# Editing a nanobody against a Pseudomonas DUF2158 protein

The target was a DUF2158 domain-containing protein from Pseudomonas, or possibly one domain of it. Its site consisted mainly of strands, with adjoining loops.

Target sequence: MAEFLEGQVVRLKSGGPDMVIYDQGPIEVGGFVIGTTVKRGTLNHDIVLCEWMDGAKRVRDKFKKSVLVHLEQ

Starting nanobody (VHH) sequence: QVQLQESGGGLVAAGGSLRLSCAASGNIDDIDITGWYRQAPGKERELVASINSNGDTGYADSVKGRFTISRDNAKNTVYLAMASLKPEDTAVYYCAANLPFSESGSGYSPGDYKYWGQGTQVTVSS

In silico complex, binder last:
């Protein structure tokens, strides 16, 4: 029942950097464009977009909620 | 992690047919999109066909009507059936796949294909 909301600080259960949830979802996945063909993806309610710093570089990636923990817990 | 292995390349006469296979292993239930790219000598790599988890397919204009992408979920394999082959189809063909998410926390640009095969050579003789 843990909610993962924009602005919360999280990290992977396996360890790694502290990350901020940048987009709480749902996230569109599976869309593509090739030639004149455009296909919309489907919304995934189980993933969020997180952001963190790698040195001076801002890095973003999508993560399953099931592999994240809140730092404020 | 996803591992991809292409097979089915070879030499074929113009007008002939060939079927490429892309066998996937690892976290394959999470694959979002699988695509076939090709790269001819001296040219940029180009996307020629894609299939997503919903079964939607798409093709580059240069292969539309001649190439068919399909998936066999029981074998975890994506196929590229190529018909009416032309010498300009000669290239190394690569299978590529993406997931909707990262399990390891590696950063990447949105839209990039994360996993790639080693490539299989297709040569079409006149």

All structures and outcomes were computed, with no binding measurements behind them. Numbering is sequential along each chain and follows no antibody scheme. A script made each variant from the incumbent, the best design so far.

Initially, binder Asp32 and Asn52 hydrogen-bonded to the backbone of target Gly30, and CDR2 lay against target Phe32. Binder Asp30 formed a salt bridge with target Lys64, while Phe101 in CDR3 rested against target Lys62.

## CDR3 and the glycine loop

Asn98Arg raised predicted affinity and became the incumbent. The CDR3 asparagine had lacked a steady partner, whereas arginine hydrogen-bonded to the backbone of target Gly31, probably thanks to its longer reach. Binder Asp32, Ile33 and Ser102 also gained packing against target Gly30, Phe32 and Phe63, respectively.

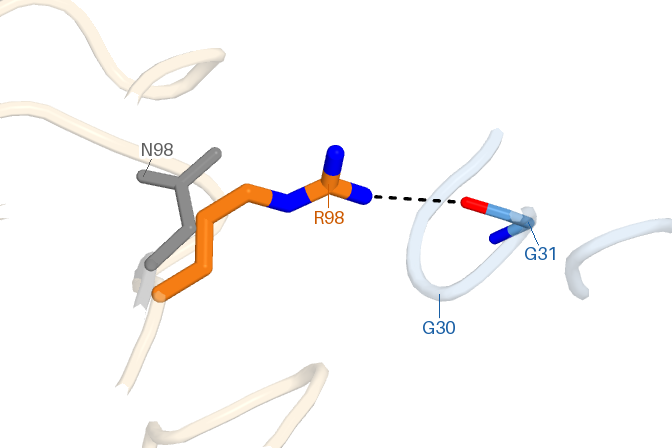
Asn98Arg, with the old side chain in gray, the new one in orange, and target Gly30 and Gly31 in blue. Only one of the repeated predictions is pictured each time, with dashes for its possible hydrogen bonds; the discussion ignores those that don't recur across predictions.

Pro100Arg was predicted to be harmful and was dropped. Proline had contacted target Val29 and Ile47, but arginine kept only Val29, and binder Asp32 shifted its packing from target Gly30 to Val29. Losing a compact ring against two hydrophobic side chains may have been the cost.

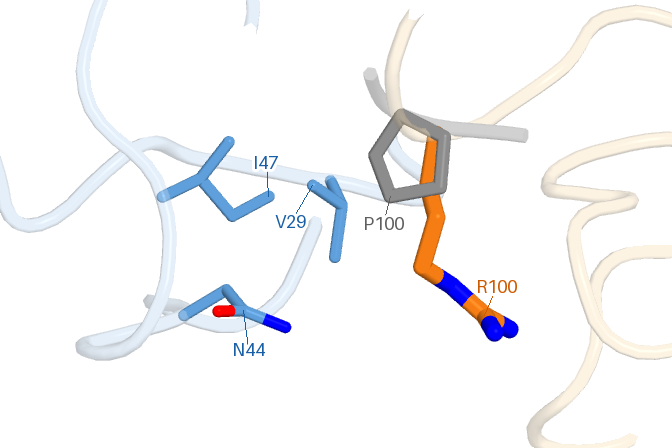
Pro100Arg beside target Val29, Asn44 and Ile47.

Gly58Pro+Tyr108Phe was far inferior by the score and was rejected. Binder Gly58 had skimmed target Phe32, Ile34 and Thr37, and Tyr108 had grazed target Asp61. The variant could not be placed reliably. Proline may have distorted CDR2, but its effect was inseparable from losing the tyrosine hydroxyl.

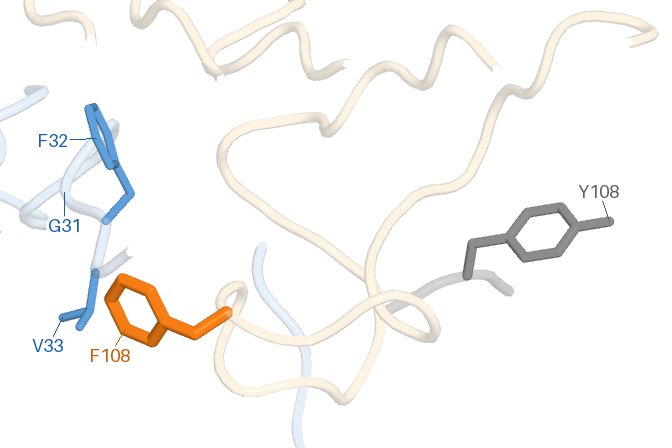
Tyr108Phe, with the variant laid onto the earlier pose and target Gly31, Phe32 and Val33 drawn.

Pro100Lys+Gly105Pro left predicted affinity about level, so the incumbent stayed. Lysine kept target Val29 but lost Ile47. At CDR3 position 105, a backbone hydrogen bond to target Ser14 gave way to proline contacts with target Leu12, Pro17, Trp52 and Phe63. A gain and a loss may have cancelled.

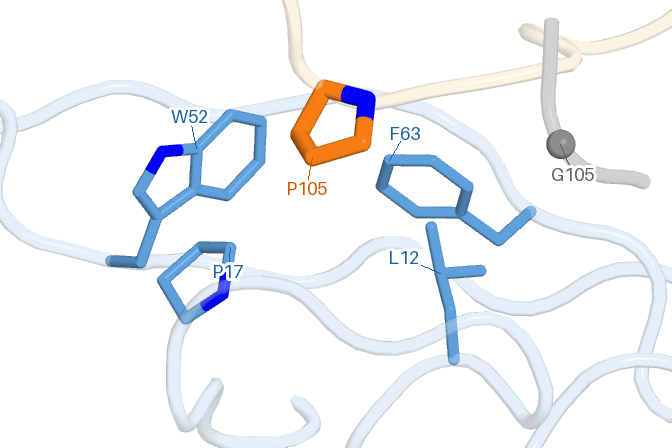
Gly105Pro near target Leu12, Pro17, Trp52 and Phe63, with the old binder laid onto the new pose.

## CDR1, CDR2 and the hydrophobic patches

With Asp32Gly+Thr57Phe, predicted affinity fell sharply, and the pair was discarded. Binder Asp32 had hydrogen-bonded to target Gly30, while Thr57 had only brushed target Phe32, Thr37 and Lys39. No trustworthy pose emerged, leaving both the missing CDR1 side chain and the added CDR2 bulk as possible causes.

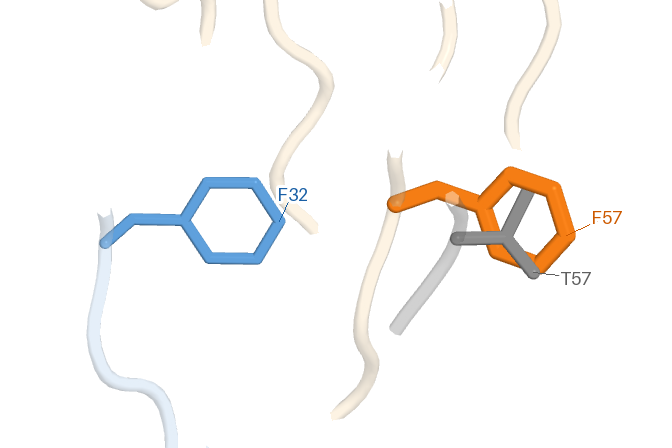
Thr57Phe with target Phe32.

Ile33Val+Gly105Pro was predicted to stabilize the complex and was carried forward. Valine preserved the CDR1 contacts with target Gly30 and Phe32. Proline again gave up the bond to target Ser14, settling against Leu12, Pro17 and Trp52, and binder Lys64 lost its bond to target Thr36. The new nonpolar packing plausibly outweighed these losses, though valine may have contributed.

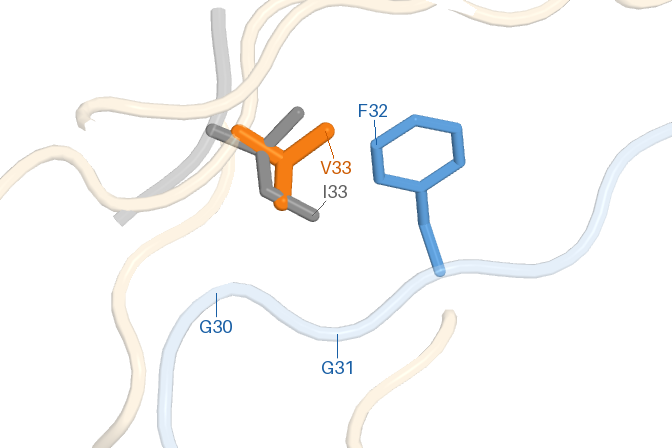
Ile33Val beside target Gly30, Gly31 and Phe32.

Tyr59His+Phe101Tyr was predicted to be harmless but no improvement, and was not kept. Histidine retained a faint contact with target Ile34 and lost one with Thr37. Either ring at binder position 101 lay against target Ile47, Lys62, Phe63 and Lys64, suggesting that the hydroxyl added little.

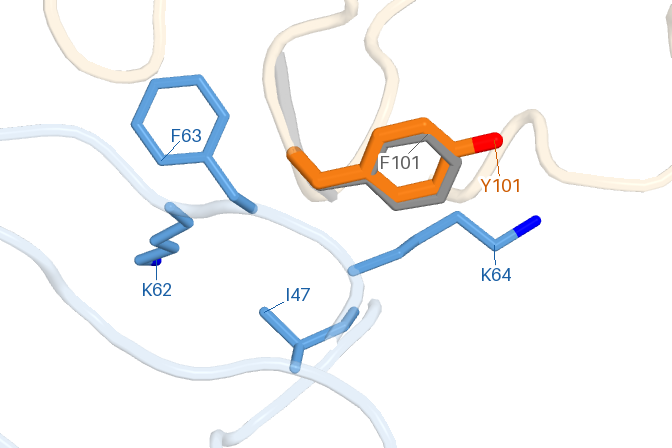
Phe101Tyr among target Ile47, Lys62, Phe63 and Lys64.

## CDR3 along the target's Asp61 strand

Tyr59Glu+Pro110Ala was superior by the score and became the incumbent. Glutamate only grazed target Ile34. Alanine kept contact with target Lys62 and added a backbone hydrogen bond to target Asp61, probably using the amide hydrogen that proline lacks. In the binder framework, Ala60 met target Ile34 and Lys64 bonded to target Thr37. Neither edit was tested alone.

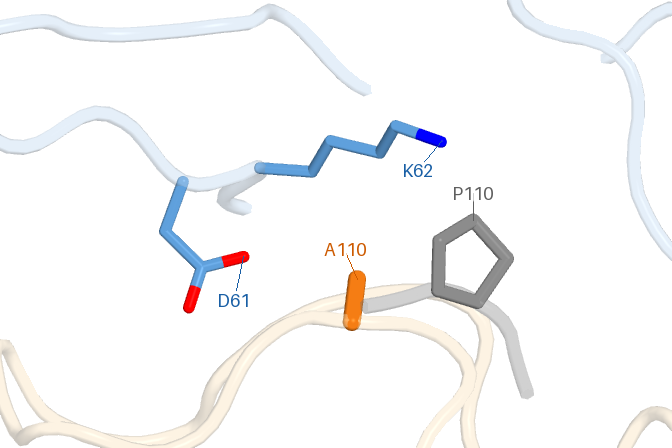
Pro110Ala near target Asp61 and Lys62, with the old binder laid onto the new pose.

With Pro100Lys+Tyr108Pro, predicted affinity rose, and both edits were retained. Lysine again held target Val29 without Ile47, and position 108 stayed marginal to target Asp61. Binder Ser109 gained a hydrogen bond to that aspartate, while Asp32 moved its packing from target Gly30 to Val29. Proline may have usefully stiffened CDR3, but the credit could not be divided.

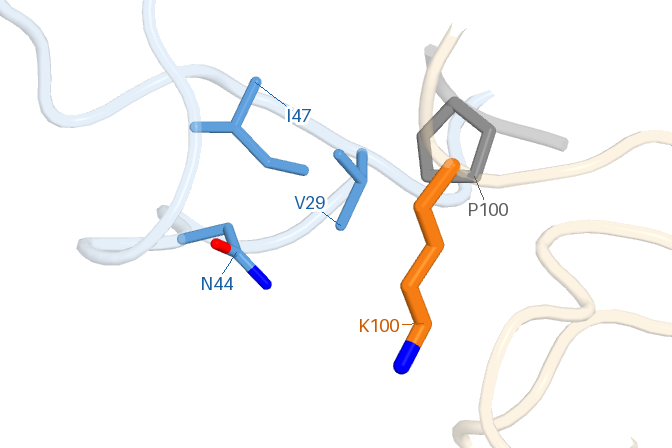
Pro100Lys beside target Val29, Asn44 and Ile47.

Lys100Leu+Pro105Gly was predicted to destabilize the complex greatly and was rejected. Leucine still met target Val29, but glycine exchanged packing against target Leu12, Pro17, Trp52 and Phe63 for a backbone bond to Trp52. Binder Asp32 lost target Val29, Phe101 lost target Ile47, and Ser102 replaced Ser109 in bonding to target Asp61. Reduced hydrophobic contact seemed the likeliest explanation.

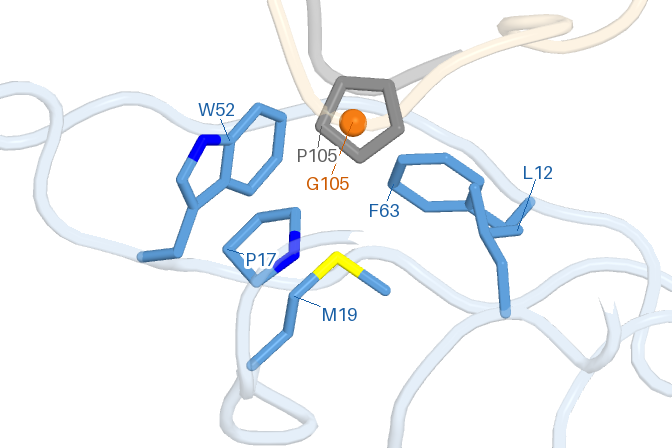
Pro105Gly with target Leu12, Pro17, Met19, Trp52 and Phe63.

Ser102Ala+Ala110Ser was predicted to be helpful and was adopted. Binder Ala102 preserved packing against target Asp61 and Phe63 and a backbone-to-backbone bond with Lys62. Binder Ser110 gave up contact with target Lys62 but bonded to Asp61 through its hydroxyl as well as its backbone. That grip on the aspartate may have outweighed the loss of binder Ser109's bond to it.

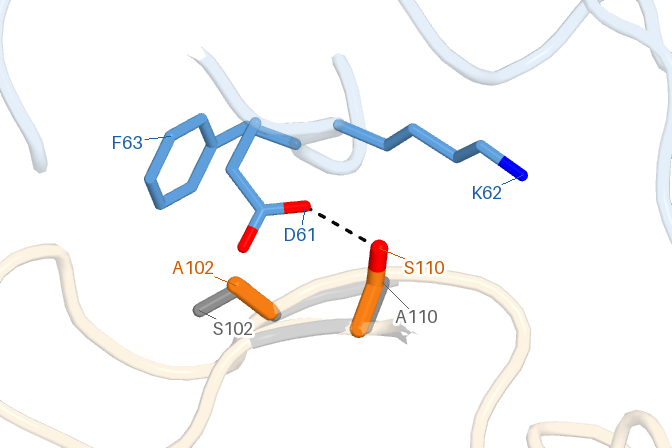
Ser102Ala+Ala110Ser along target Asp61, Lys62 and Phe63.

Asn52Gly+Ser110Thr lowered predicted affinity, so the incumbent stood. Glycine lost the hydrogen bond to target Gly30 and most contact with Gly30 and Phe32; binder Asp56 also left Phe32. Threonine kept the bonds to target Asp61 and added packing. New bonds from binder Asn54 to target Arg40 and binder Asp61 to target Thr36 apparently could not compensate.

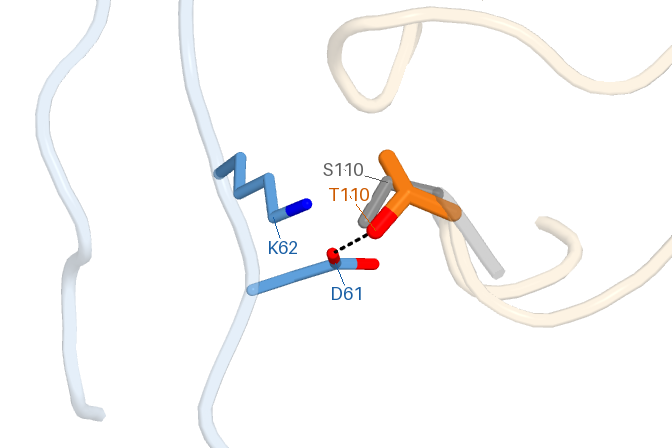
Ser110Thr beside target Asp61 and Lys62.

Val33Ala+Ala102Val was inferior by the score and was set aside. Binder Val102 reproduced alanine's contacts along the strand, whereas Ala33 no longer reached target Gly30 or Phe32 steadily. This suggested that alanine was too short at position 33, without excluding a cost from valine at 102.

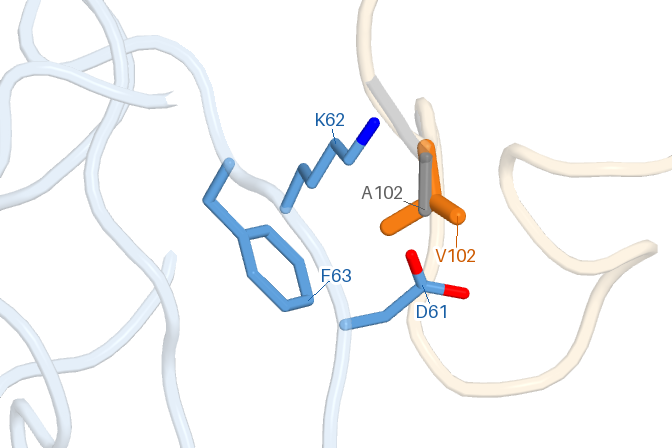
Ala102Val against target Asp61, Lys62 and Phe63.

Arg98Asp+Ala102Ser brought a large fall in predicted affinity and was dropped. The short, acidic aspartate lost the backbone bond to target Gly31 and found no other partner. Serine kept alanine's contacts and added a bond to target Asp61, while the binder's own Asp61 bonded to target Thr36. Given the earlier gain from Asn98Arg alone, removing arginine was the likelier cause.

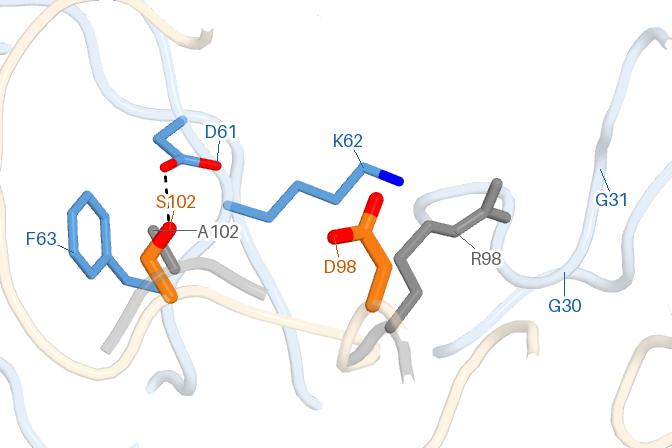
Arg98Asp+Ala102Ser with target Gly30, Gly31, Asp61, Lys62 and Phe63.

## CDR2 and the interface rim

Ile51Thr was predicted to be roughly neutral and was not adopted. Both side chains made only glancing contact with target Phe32, which may explain why a smaller, more polar residue mattered little at this CDR2 position.

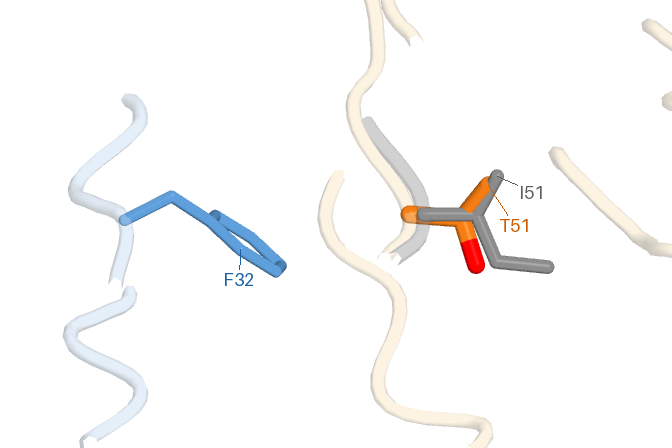
Ile51Thr near target Phe32.

Glu59Tyr+Pro105Gly was predicted to be very harmful, and neither reversion was kept. Position 59 still skimmed target Ile34, while glycine lost target Pro17 and merely brushed Leu12, Trp52 and Phe63. The framework contacts of binder Ala60 and Lys64 also vanished. Both variants that removed Pro105 fared badly, supporting a role for its ring, although each carried another edit.

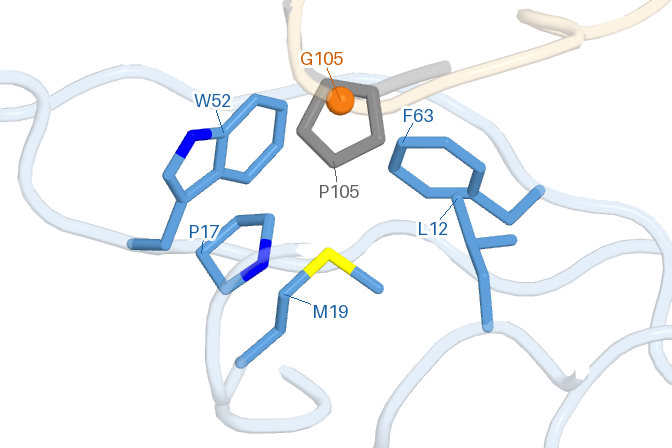
Pro105Gly near target Leu12, Pro17, Met19, Trp52 and Phe63.

With Ile51Met+Gly58Ser, predicted affinity fell steeply, leaving the incumbent in place. Methionine remained peripheral to target Phe32, while serine pressed more closely than glycine against target Phe32 and Ile34. Binder Ala60, Lys64 and Lys100 lost target Ile34, Thr37 and Val29, respectively. A side chain at 58 may have wedged the surfaces apart, which would also fit the Gly58Pro variant.

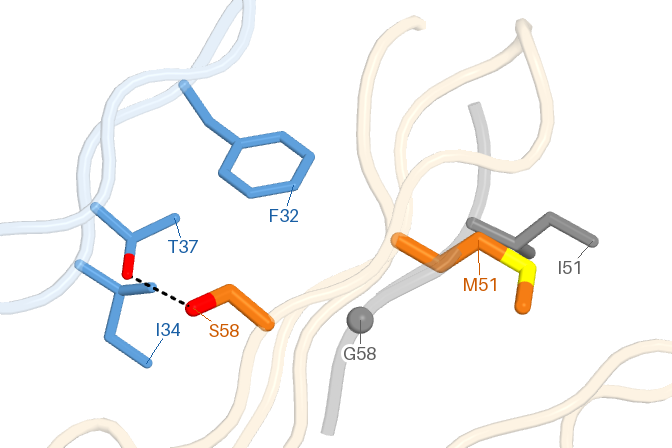
Ile51Met+Gly58Ser beside target Phe32, Ile34 and Thr37.

Asp32Ser+Ser104Asp was about equal by the score and was not retained. Binder Ser32 lost the packing against target Val29 and the bond to Gly30, while position 104 stayed at the fringe of target Leu12 and Phe63. The contacts did not explain why those losses were tolerated.

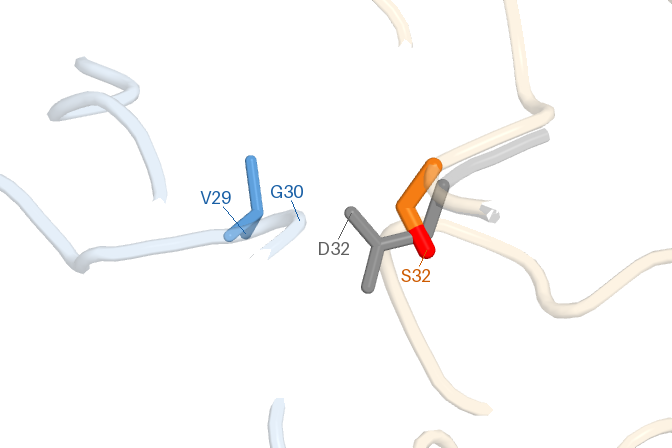
Asp32Ser beside target Val29 and Gly30.

Ser104Gln+Ser109Val was predicted to destabilize the complex and was rejected. Before and after, binder position 104 only grazed target Leu12 and Phe63, as position 109 did target Asp61. These unchanged contacts offered no explanation.

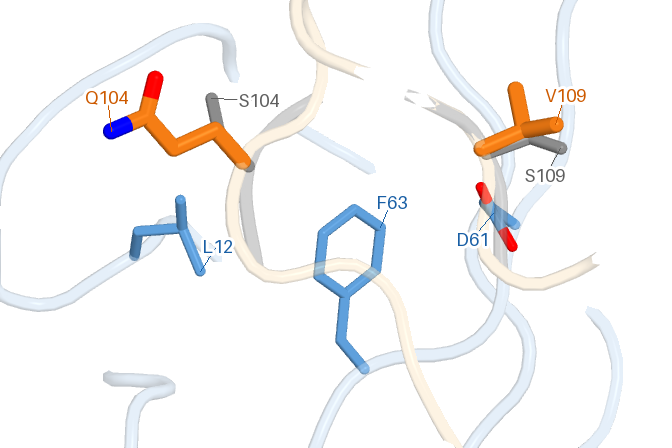
Ser104Gln+Ser109Val with target Leu12, Asp61 and Phe63.

## The whole interface

The best design was the incumbent established by Ser102Ala+Ala110Ser. Relative to the start it carried Ile33Val+Tyr59Glu+Asn98Arg+Pro100Lys+Ser102Ala+Gly105Pro+Tyr108Pro+Pro110Ser. It was far superior by the score, and its interface was modelled with confidence.

Final sequence: QVQLQESGGGLVAAGGSLRLSCAASGNIDDIDVTGWYRQAPGKERELVASINSNGDTGEADSVKGRFTISRDNAKNTVYLAMASLKPEDTAVYYCAARLKFAESPSGPSSGDYKYWGQGTQVTVSS

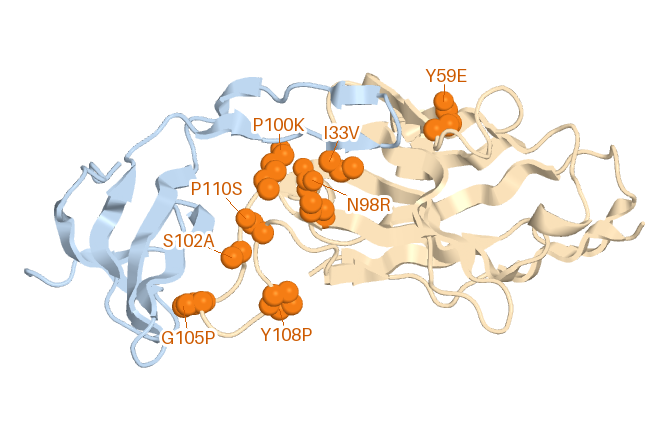
The final complex, with the target in pale blue, the binder in pale orange and side chains that differ from the start as orange spheres.

At the target's glycine loop, the predictions favored side chains able to hydrogen-bond to backbone: binder Arg98 to Gly31, the only gain isolated by a single edit, and Asn52 to Gly30. Beside them, valine or isoleucine at binder position 33 covered target Phe32.

Elsewhere in CDR3, they favored an aromatic ring at 101, a small residue at 102 pairing with the backbone of target Lys62, and proline at 105 against the hydrophobic patch around target Trp52. Position 110 suited a serine offering both backbone and hydroxyl to target Asp61.

The predictions disfavored arginine at binder position 100. On the less certain evidence of paired edits, they also argued against replacing Gly58, trimming position 33 to alanine, placing aspartate at 98, or putting glycine at 52 or 105.